# Fitting a helical minibinder to a fibronectin type III-like domain

How can a small helical protein cover exposed nonpolar side chains when charged groups lie all around them? That is the problem posed by this target, a fibronectin type III-like domain-containing protein. Its strands and loops mix aromatic and aliphatic residues with lysines and glutamates, and a charge taken out of water is costly unless it finds a partner.

The target sequence, which may be one domain of the protein: MYYKEGIFVGYRYYDTKNVEPLFPFGHGLSYTEFKYSNLKINPEKVKLGGTIKVNLEIENIGKYEGKEVIQLYIRDVESSLERPFKELKEFKKINLKPGEKKNVQFELKQDALSFYDPSQNGWVAEPGEFEILIGSSSEDIRLKGQFALVR

The starting binder, 94 residues long: DEEEKKRKALEFRNILIAEFYKSKNPDFKEFFERALKRFKKEFKIDEKDEKYKKLVKAFYQILEIYLSKSKKITYINFSDFKDKLVILFADFLD

Folding the sequences together gives this model.
Amino acid sequence: MYYKEGIFVGYRYYDTKNVEPLFPFGHGLSYTEFKYSNLKINPEKVKLGGTIKVNLEIENIGKYEGKEVIQLYIRDVESSLERPFKELKEFKKINLKPGEKKNVQFELKQDALSFYDPSQNGWVAEPGEFEILIGSSSEDIRLKGQFALVR
Amino acid sequence: DEEEKKRKALEFRNILIAEFYKSKNPDFKEFFERALKRFKKEFKIDEKDEKYKKLVKAFYQILEIYLSKSKKITYINFSDFKDKLVILFADFLD
């Protein structure tokens, strides 16, 4: 017998047969809407071992105070069929009152620019072009940008 | 601190990725239980801890959703499943 109540906020899904609509993956519980805007990526070309700063704005455009888990994914634009489409590299939980807007910054260092290479059985960073994808979940991407990792 | 919690969650992501690539057997449940075993070992999880028991139960509830769609793990459903587990673990660490 499944536990019923707002425990979904506490990492348990509600109802044994209908979990997806009631399970808040990657979110706090929110009856509000968030607008993502003004993505800035600096620098757009970064050397191996360098750092990228990613800035964006999040606005609560709904009527209720709520939390959002902002997720940053990186995708290898020149990927082969053997590489992931995108990987979660950063995330940040924020709370916004109705109408409130905040700037959010992510800092991407060497480990965020590395991807698992099964042929080497390890993590590698290779020069190339990459996409930054930011959203409220892996299925809800709100902003896209690009950078290049250079030698 | 927030950086430590984030680092732990991303290390769990790394476990999930590594275990996914270890086997050519596409059984979703077998993959998850191998990954969970490694997670428990590397994070030195006390299995009697009630907070941990709730976390693992939530992981299994998520797994059940994916098993209802397919018993075989693929790159696409793994990627989505992995990210949901990582975010749930990060939230648990708060």

All structures and binding effects described here are predicted by computation, and none has been measured in a laboratory. Each mutant is made from, and compared with, the best design so far, called the template.

## Helices 1 and 4 along the target's strands

Q: What happens when the starting binder receives N14K in helix 1 and L88M in helix 4?

A: Computed binding stays about level, and neither mutation is kept. The binder's Lys14 rests against target Trp123, as Asn14 does in the template. Its Met88 lies against target Phe23, which the original leucine only grazes. The binder also shifts, gaining a hydrogen bond from Ser79 to the backbone of target Lys86 and a salt bridge from Lys84 to target Glu139. Added contacts evidently need not add up to a predicted gain.

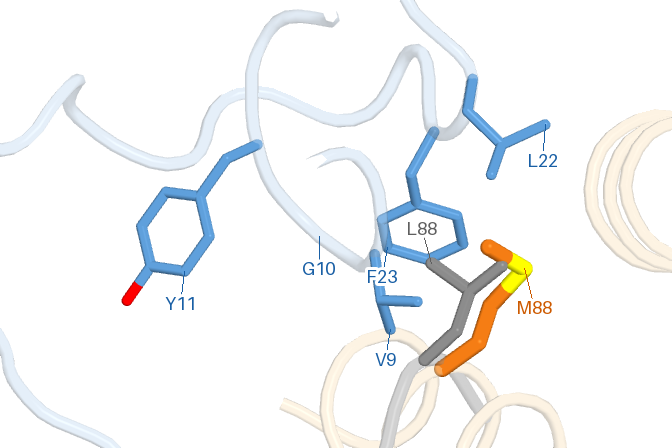
The L88M site, with the old side chain in gray, the new one in orange, and target residues including Tyr11, Leu22 and Phe23 in blue. Only one of the repeated predictions is pictured each time, with dashes for its possible hydrogen bonds; the text counts only contacts that most of the models share.

Q: How does helix 4 respond to I87M together with A90K?

A: There is a predicted loss, so the template stands. In it, binder Ile87 sits against target Val69, Gln71 and Phe91, and binder Ala90 meets the same phenylalanine. The mutant cannot be placed reliably on the target, leaving no new contacts to read. Longer side chains may crowd this patch, but either mutation could be responsible.

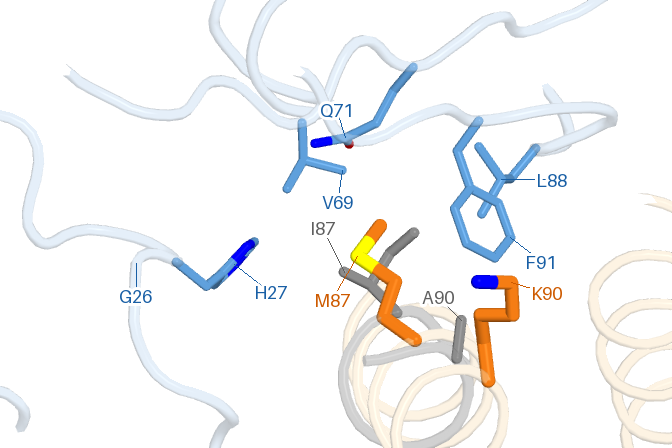
I87M and A90K, shown with target residues including Val69, Gln71, Leu88 and Phe91.

Q: What follows from K6Q in helix 1 and E64D in helix 3?

A: Little changes in computed binding, and the pair is set aside. Binder Lys6 forms a salt bridge with target Glu90 and leans on target Phe91. In a shifted pose, Gln6 keeps both partners, with a hydrogen bond replacing the salt bridge. This suggests that a long, neutral polar side chain can do similar work. Binder position 64 has no lasting contact with the target in either form.

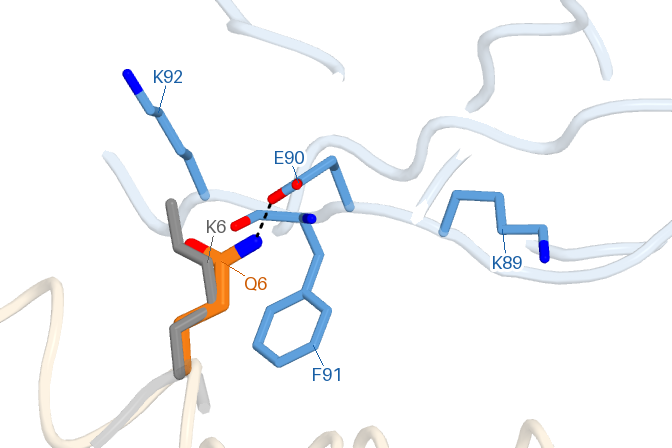
K6Q beside target Lys89, Glu90, Phe91 and Lys92.

Q: What is the effect of I62V in helix 3 combined with D91I in helix 4?

A: Computed binding goes up, and this mutant becomes the template. Binder position 91 trades a salt bridge with target Lys93 for nonpolar contact with target Phe23 and Val69, while binder position 62 moves from target Phe23 to Leu22. As the binder resettles, its Arg13 reaches target Trp123, its Lys84 bonds with target Ser138 and Glu139, and its Leu10 leaves target Phe91.

Covering nonpolar surface with isoleucine may be worth more than the old ion pair, especially since binder Asp94 still pairs with target Lys93. The mutations arrive together, however, so neither can claim the credit alone.

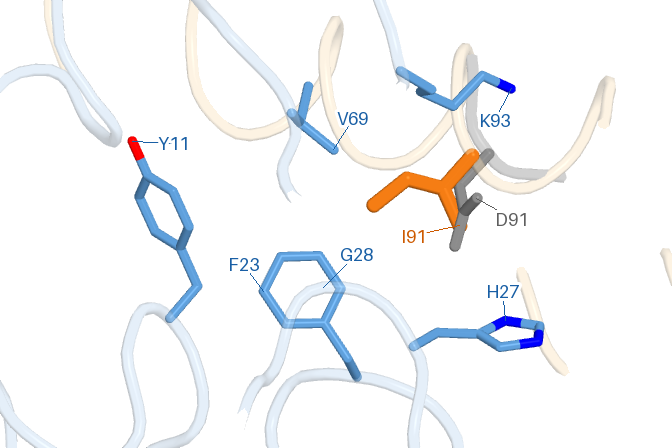
D91I among target residues including Tyr11, Phe23, Val69 and Lys93.

## Polar contacts around helices 3 and 4

Q: Where do Y75F and K84L, both in helix 4, take the design?

A: They bring a predicted loss and are dropped. Binder Tyr75 only brushes target Leu81, whereas Phe75 settles against target Phe85. Binder Leu84 finds target Ile7 but cannot reproduce the lysine's hydrogen bond to target Ser138 or its salt bridge with Glu139. In the altered pose, binder Asp80 also releases target Ser138, and binder Arg13 leaves target Trp123. The new nonpolar contacts may fail to repay the polar ones, although the two mutations are not tested separately.

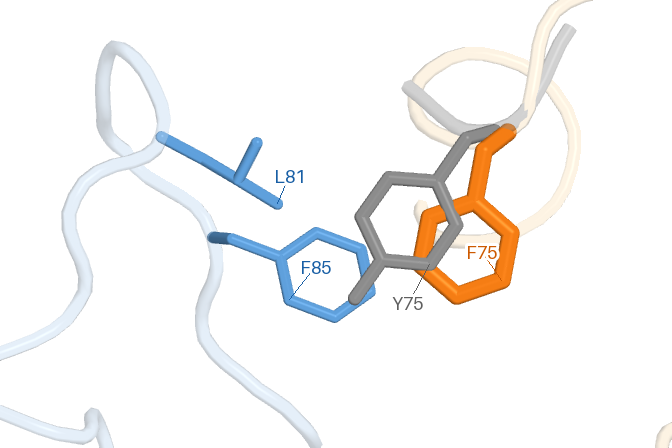
Y75F with target Leu81 and Phe85.

Q: What does D83Q, in helix 4, do on its own?

A: Computed binding falls sharply, so the aspartate stays. Binder Asp83 fits against target Tyr73 and Leu88. Gln83 keeps the tyrosine, loses the leucine and hydrogen-bonds to the backbone of target Lys86. Elsewhere the binder gains contacts with target Phe85 and Glu87, but its Gln61 parts from target Leu22 and its Asp80 from target Ser138. Glutamine is both longer and uncharged, so the site may depend on aspartate's size, its charge, or both.

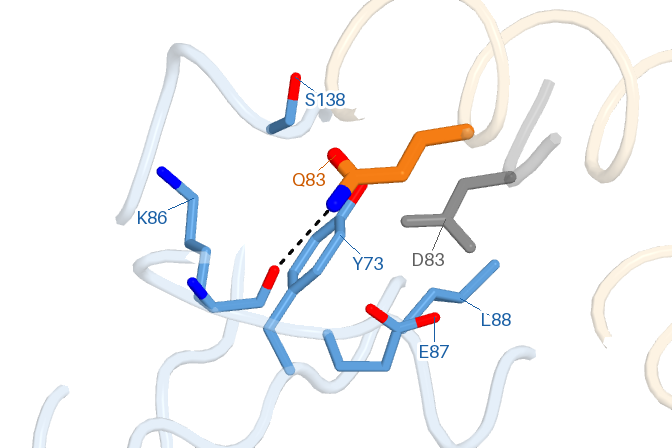
D83Q surrounded by target Tyr73, Lys86, Glu87, Leu88 and Ser138.

Q: How does a mutant with Q61L in helix 3 and D94K at the C terminus fare?

A: Its computed binding goes down, and it is not carried forward. Binder Leu61 touches target Leu22, as the glutamine does. Binder Lys94 remains against target Lys93, but a salt bridge has become a meeting of positive charges. The pose also moves, taking binder Arg13 from target Trp123 to Glu87. The charge reversal is a plausible cause, though Q61L may contribute.

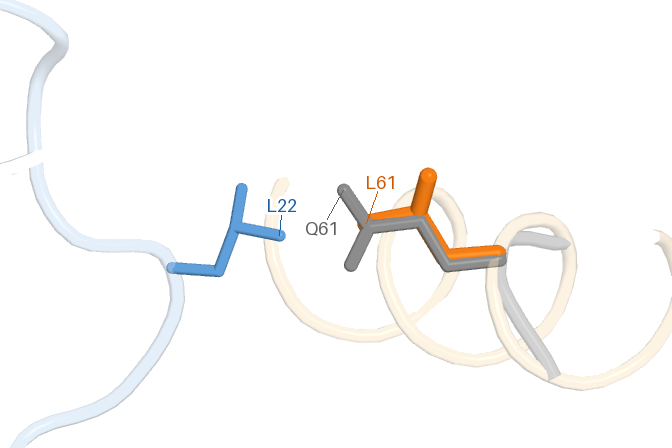
Q61L near target Leu22, with the old binder superimposed on the new pose.

## Position 13 in helix 1

Q: What happens when R13Y puts an aromatic ring at this position?

A: The predicted loss is large, and the template is retained. Binder Arg13 lies near the like charge of target Lys89, which looks unfavorable, but it also rests on target Trp123. With tyrosine, no dependable bound arrangement emerges. Arginine's flexible chain and flat, charged tip often suit tryptophan, and that fit may outweigh the nearby repulsion.

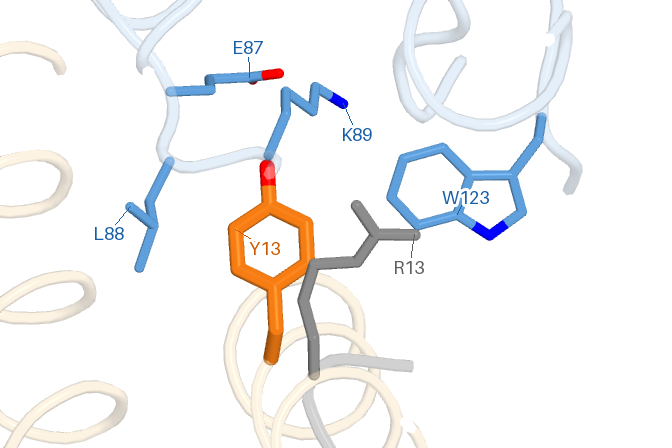
R13Y with target Glu87, Leu88, Lys89 and Trp123.

Q: What about R13E, accompanied by D94E at the C terminus?

A: Computed binding drops steeply, and both mutations are discarded. On paper, binder Glu13 could pair with target Lys89, and binder Glu94 could preserve the salt bridge with target Lys93. The mutant's placement is too uncertain to support either idea. D94E is not isolated, but together with R13Y, the result suggests that arginine supplies something neither tyrosine nor glutamate replaces.

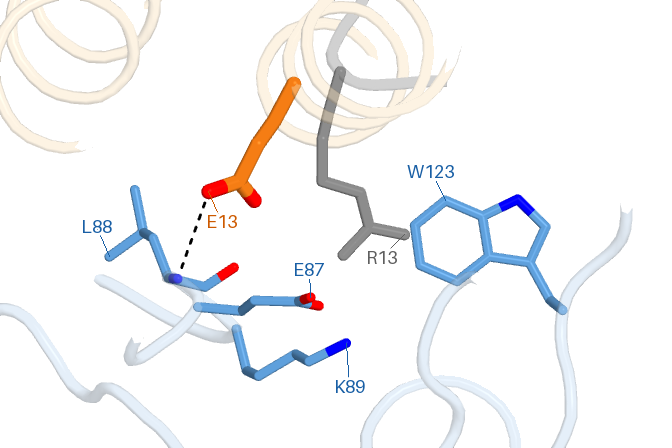
R13E with target Glu87, Leu88, Lys89 and Trp123.

## The target's aromatic patches

Q: Does trimming a carbon from helix 4 with I91V matter?

A: Computed binding hardly moves, and isoleucine remains. Binder Ile91 contacts target Phe23 and Val69, while Val91 meets target Phe25 and His27 instead, and binder Gln61 loses touch with target Leu22. The region seems able to accommodate either branched nonpolar side chain.

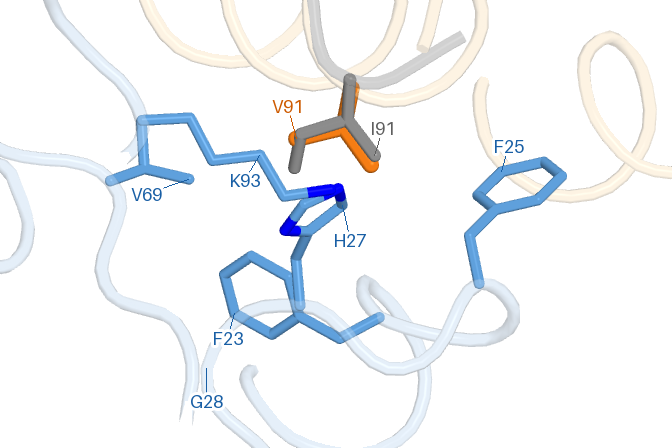
I91V amid target residues including Phe23, Phe25, His27 and Val69.

Q: What comes of pairing K82Y with A90T in helix 4?

A: The prediction is roughly a tie, leaving the template in place. Binder Lys82 only skims target Glu87, and Tyr82 finds no stable partner. Binder Thr90 keeps the alanine's contact with target Phe91, so a modest increase in size appears tolerable. A change of pose adds hydrogen bonds to target Asn121 and the Phe91 backbone but removes some helix 1 packing, and these effects may cancel.

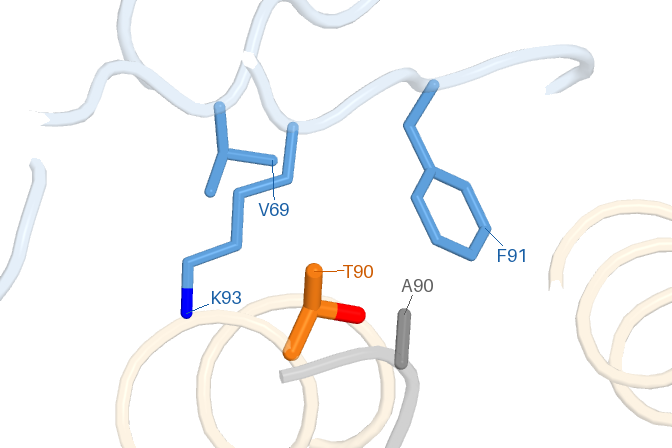
A90T next to target Val69, Phe91 and Lys93.

Q: How do Y21R in helix 1 and V86I in helix 4 affect the design?

A: They give no clear predicted gain or loss and are not adopted. Binder Tyr21 lies across target Tyr116 and Pro118. Arg21 gives up the proline but both touches and hydrogen-bonds to that tyrosine. Binder position 86 meets target Leu88 as either valine or isoleucine. The binder repositions, gaining polar links to target Glu87 and Lys67 while its Arg13 and Ile17 lose aromatic contacts, apparently an even exchange.

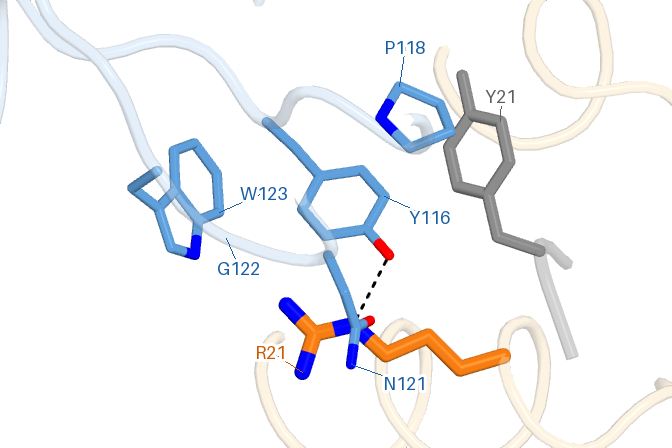
Y21R near target residues including Tyr116, Pro118 and Trp123.

## Helices 3 and 4 beside the target's loops

Q: What does the charge reversal K54E do in helix 3?

A: It yields a predicted gain and joins the template. Binder Lys54 has no persistent contact with the target. With the pose adjusted, Glu54 nestles against target Gly6, Ile7 and Phe8 and hydrogen-bonds to the Ile7 backbone. A carboxylate can accept a hydrogen bond from a backbone NH, which lysine's side chain cannot, and this probably helps secure the loop. Because the mutation is made alone, the gain can be assigned to it.

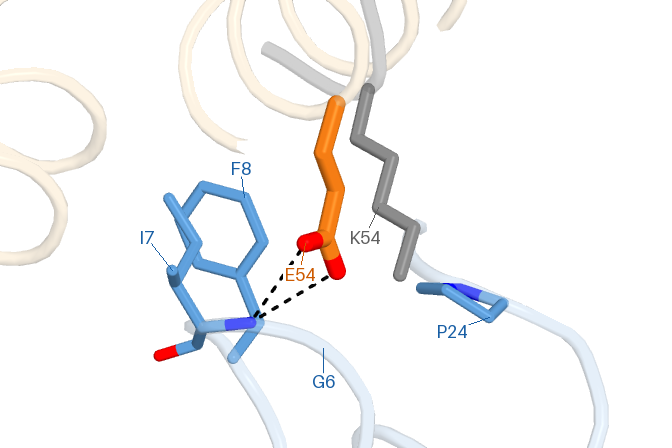
K54E with target Gly6, Ile7, Phe8 and Pro24.

Q: What results from S68K in helix 3 plus S79N in helix 4?

A: Computed binding rises, and both mutations enter the template. Binder position 68 has no regular target partner before or after. Binder Asn79 preserves the serine's hydrogen bond to the backbone of target Lys86 and also reaches target Pro84, although binder Arg13 loses a hydrogen bond to the backbone of target Leu88. The contacts point toward asparagine's added reach, but an indirect effect of Lys68, perhaps on helix stability, cannot be excluded.

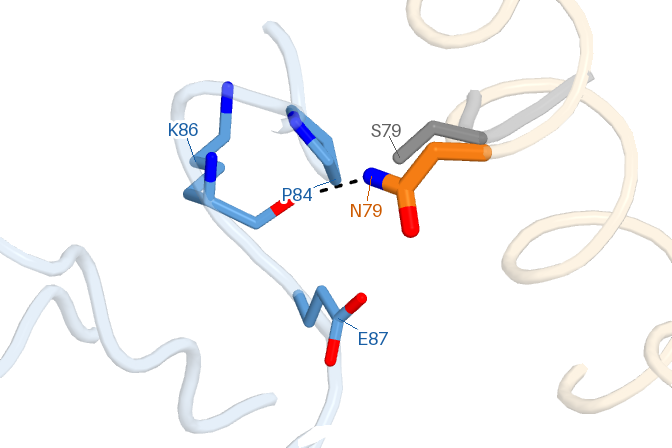
S79N alongside target Pro84, Lys86 and Glu87.

## The helix 1 side of the interface

Q: What happens when K6S shortens a side chain near the binder's N terminus?

A: Computed binding declines, so lysine is kept. Binder Ser6 still touches target Phe91, but the salt bridge with target Glu90 disappears, as does the hydrogen bond from binder Asp80 to target Ser138. Recall that glutamine here, in an earlier template, bonds to Glu90 with little predicted change. Reaching that glutamate may therefore matter more than carrying a positive charge.

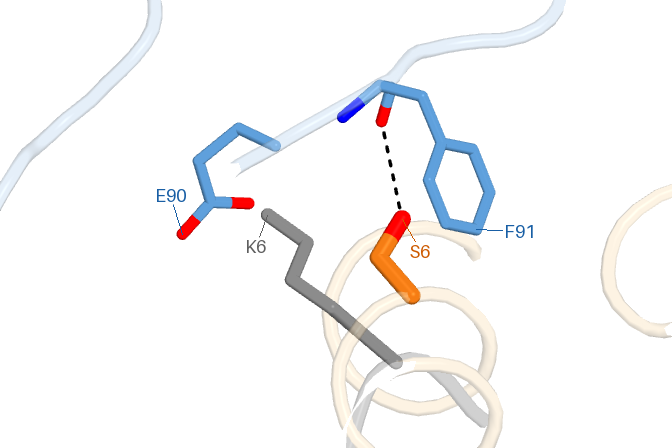
K6S with target Glu90 and Phe91.

Q: What is the outcome of A18E in helix 1 with K44V in a binder loop?

A: A large predicted loss follows, and the template is unchanged. Binder Ala18 has no consistent target contact, whereas Glu18 presses on target Tyr116 and hydrogen-bonds to Trp123. Binder position 44 stays unengaged. Although the shifted binder links its Tyr75 to target Glu87, its Arg13, Lys51 and Glu54 lose contact with target Trp123, Ile7 and Gly6, respectively. Wedging a charge beside the aromatic rings may disturb the wider fit, though K44V could also play a part.

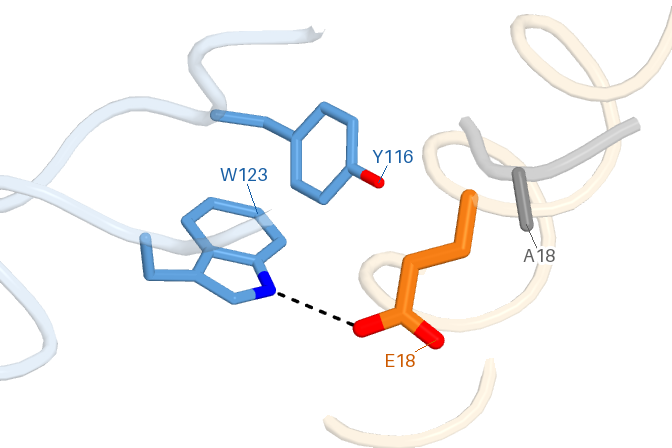
A18E beside target Tyr116 and Trp123.

## The whole interface

The best design carries K54E, I62V, S68K, S79N and D91I. Its computed binding is far above that of the starting binder, and its interface is predicted with confidence.

Its sequence: DEEEKKRKALEFRNILIAEFYKSKNPDFKEFFERALKRFKKEFKIDEKDEKYKELVKAFYQVLEIYLKKSKKITYINFNDFKDKLVILFAIFLD

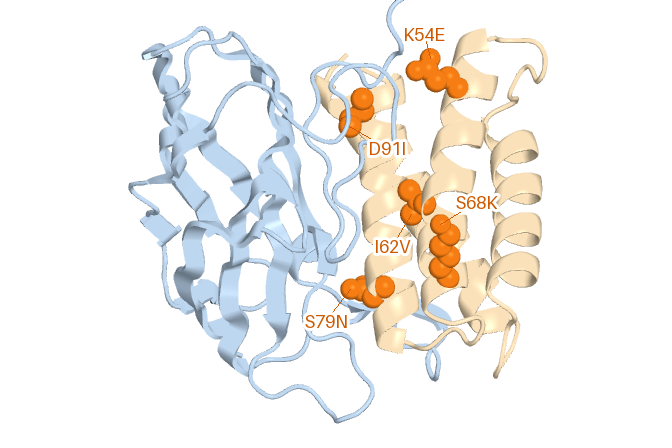
The final complex, with the target in pale blue, the binder in pale orange, and side chains that differ from the start as orange spheres.

For this target, the predictions favor a nonpolar center supplied by helix 4. Binder Ile87 and a small residue at 90 cover target Phe91, while a branched hydrophobic residue at binder position 91 suits the patch around target Val69. On helix 1, they favor Arg13 by target Trp123, with Ile17 and Tyr21 covering target Tyr116, and a polar side chain at binder position 6 long enough to reach target Glu90.

Around that center, the favored binder residues are polar: Glu54 and Asn79 for the target's loop backbones, Asp83 beside target Tyr73, Asp80 and Lys84 at the loop bearing target Ser138, and Asp94 opposite target Lys93. The predictions argue most directly against tyrosine at binder position 13, glutamine at 83 and serine at 6. Paired mutations also counsel against glutamate at 13 or 18, leucine at 84, lysine at 94, and lengthening 87 and 90 together, since a contact that looks attractive locally may come at the expense of the fit elsewhere.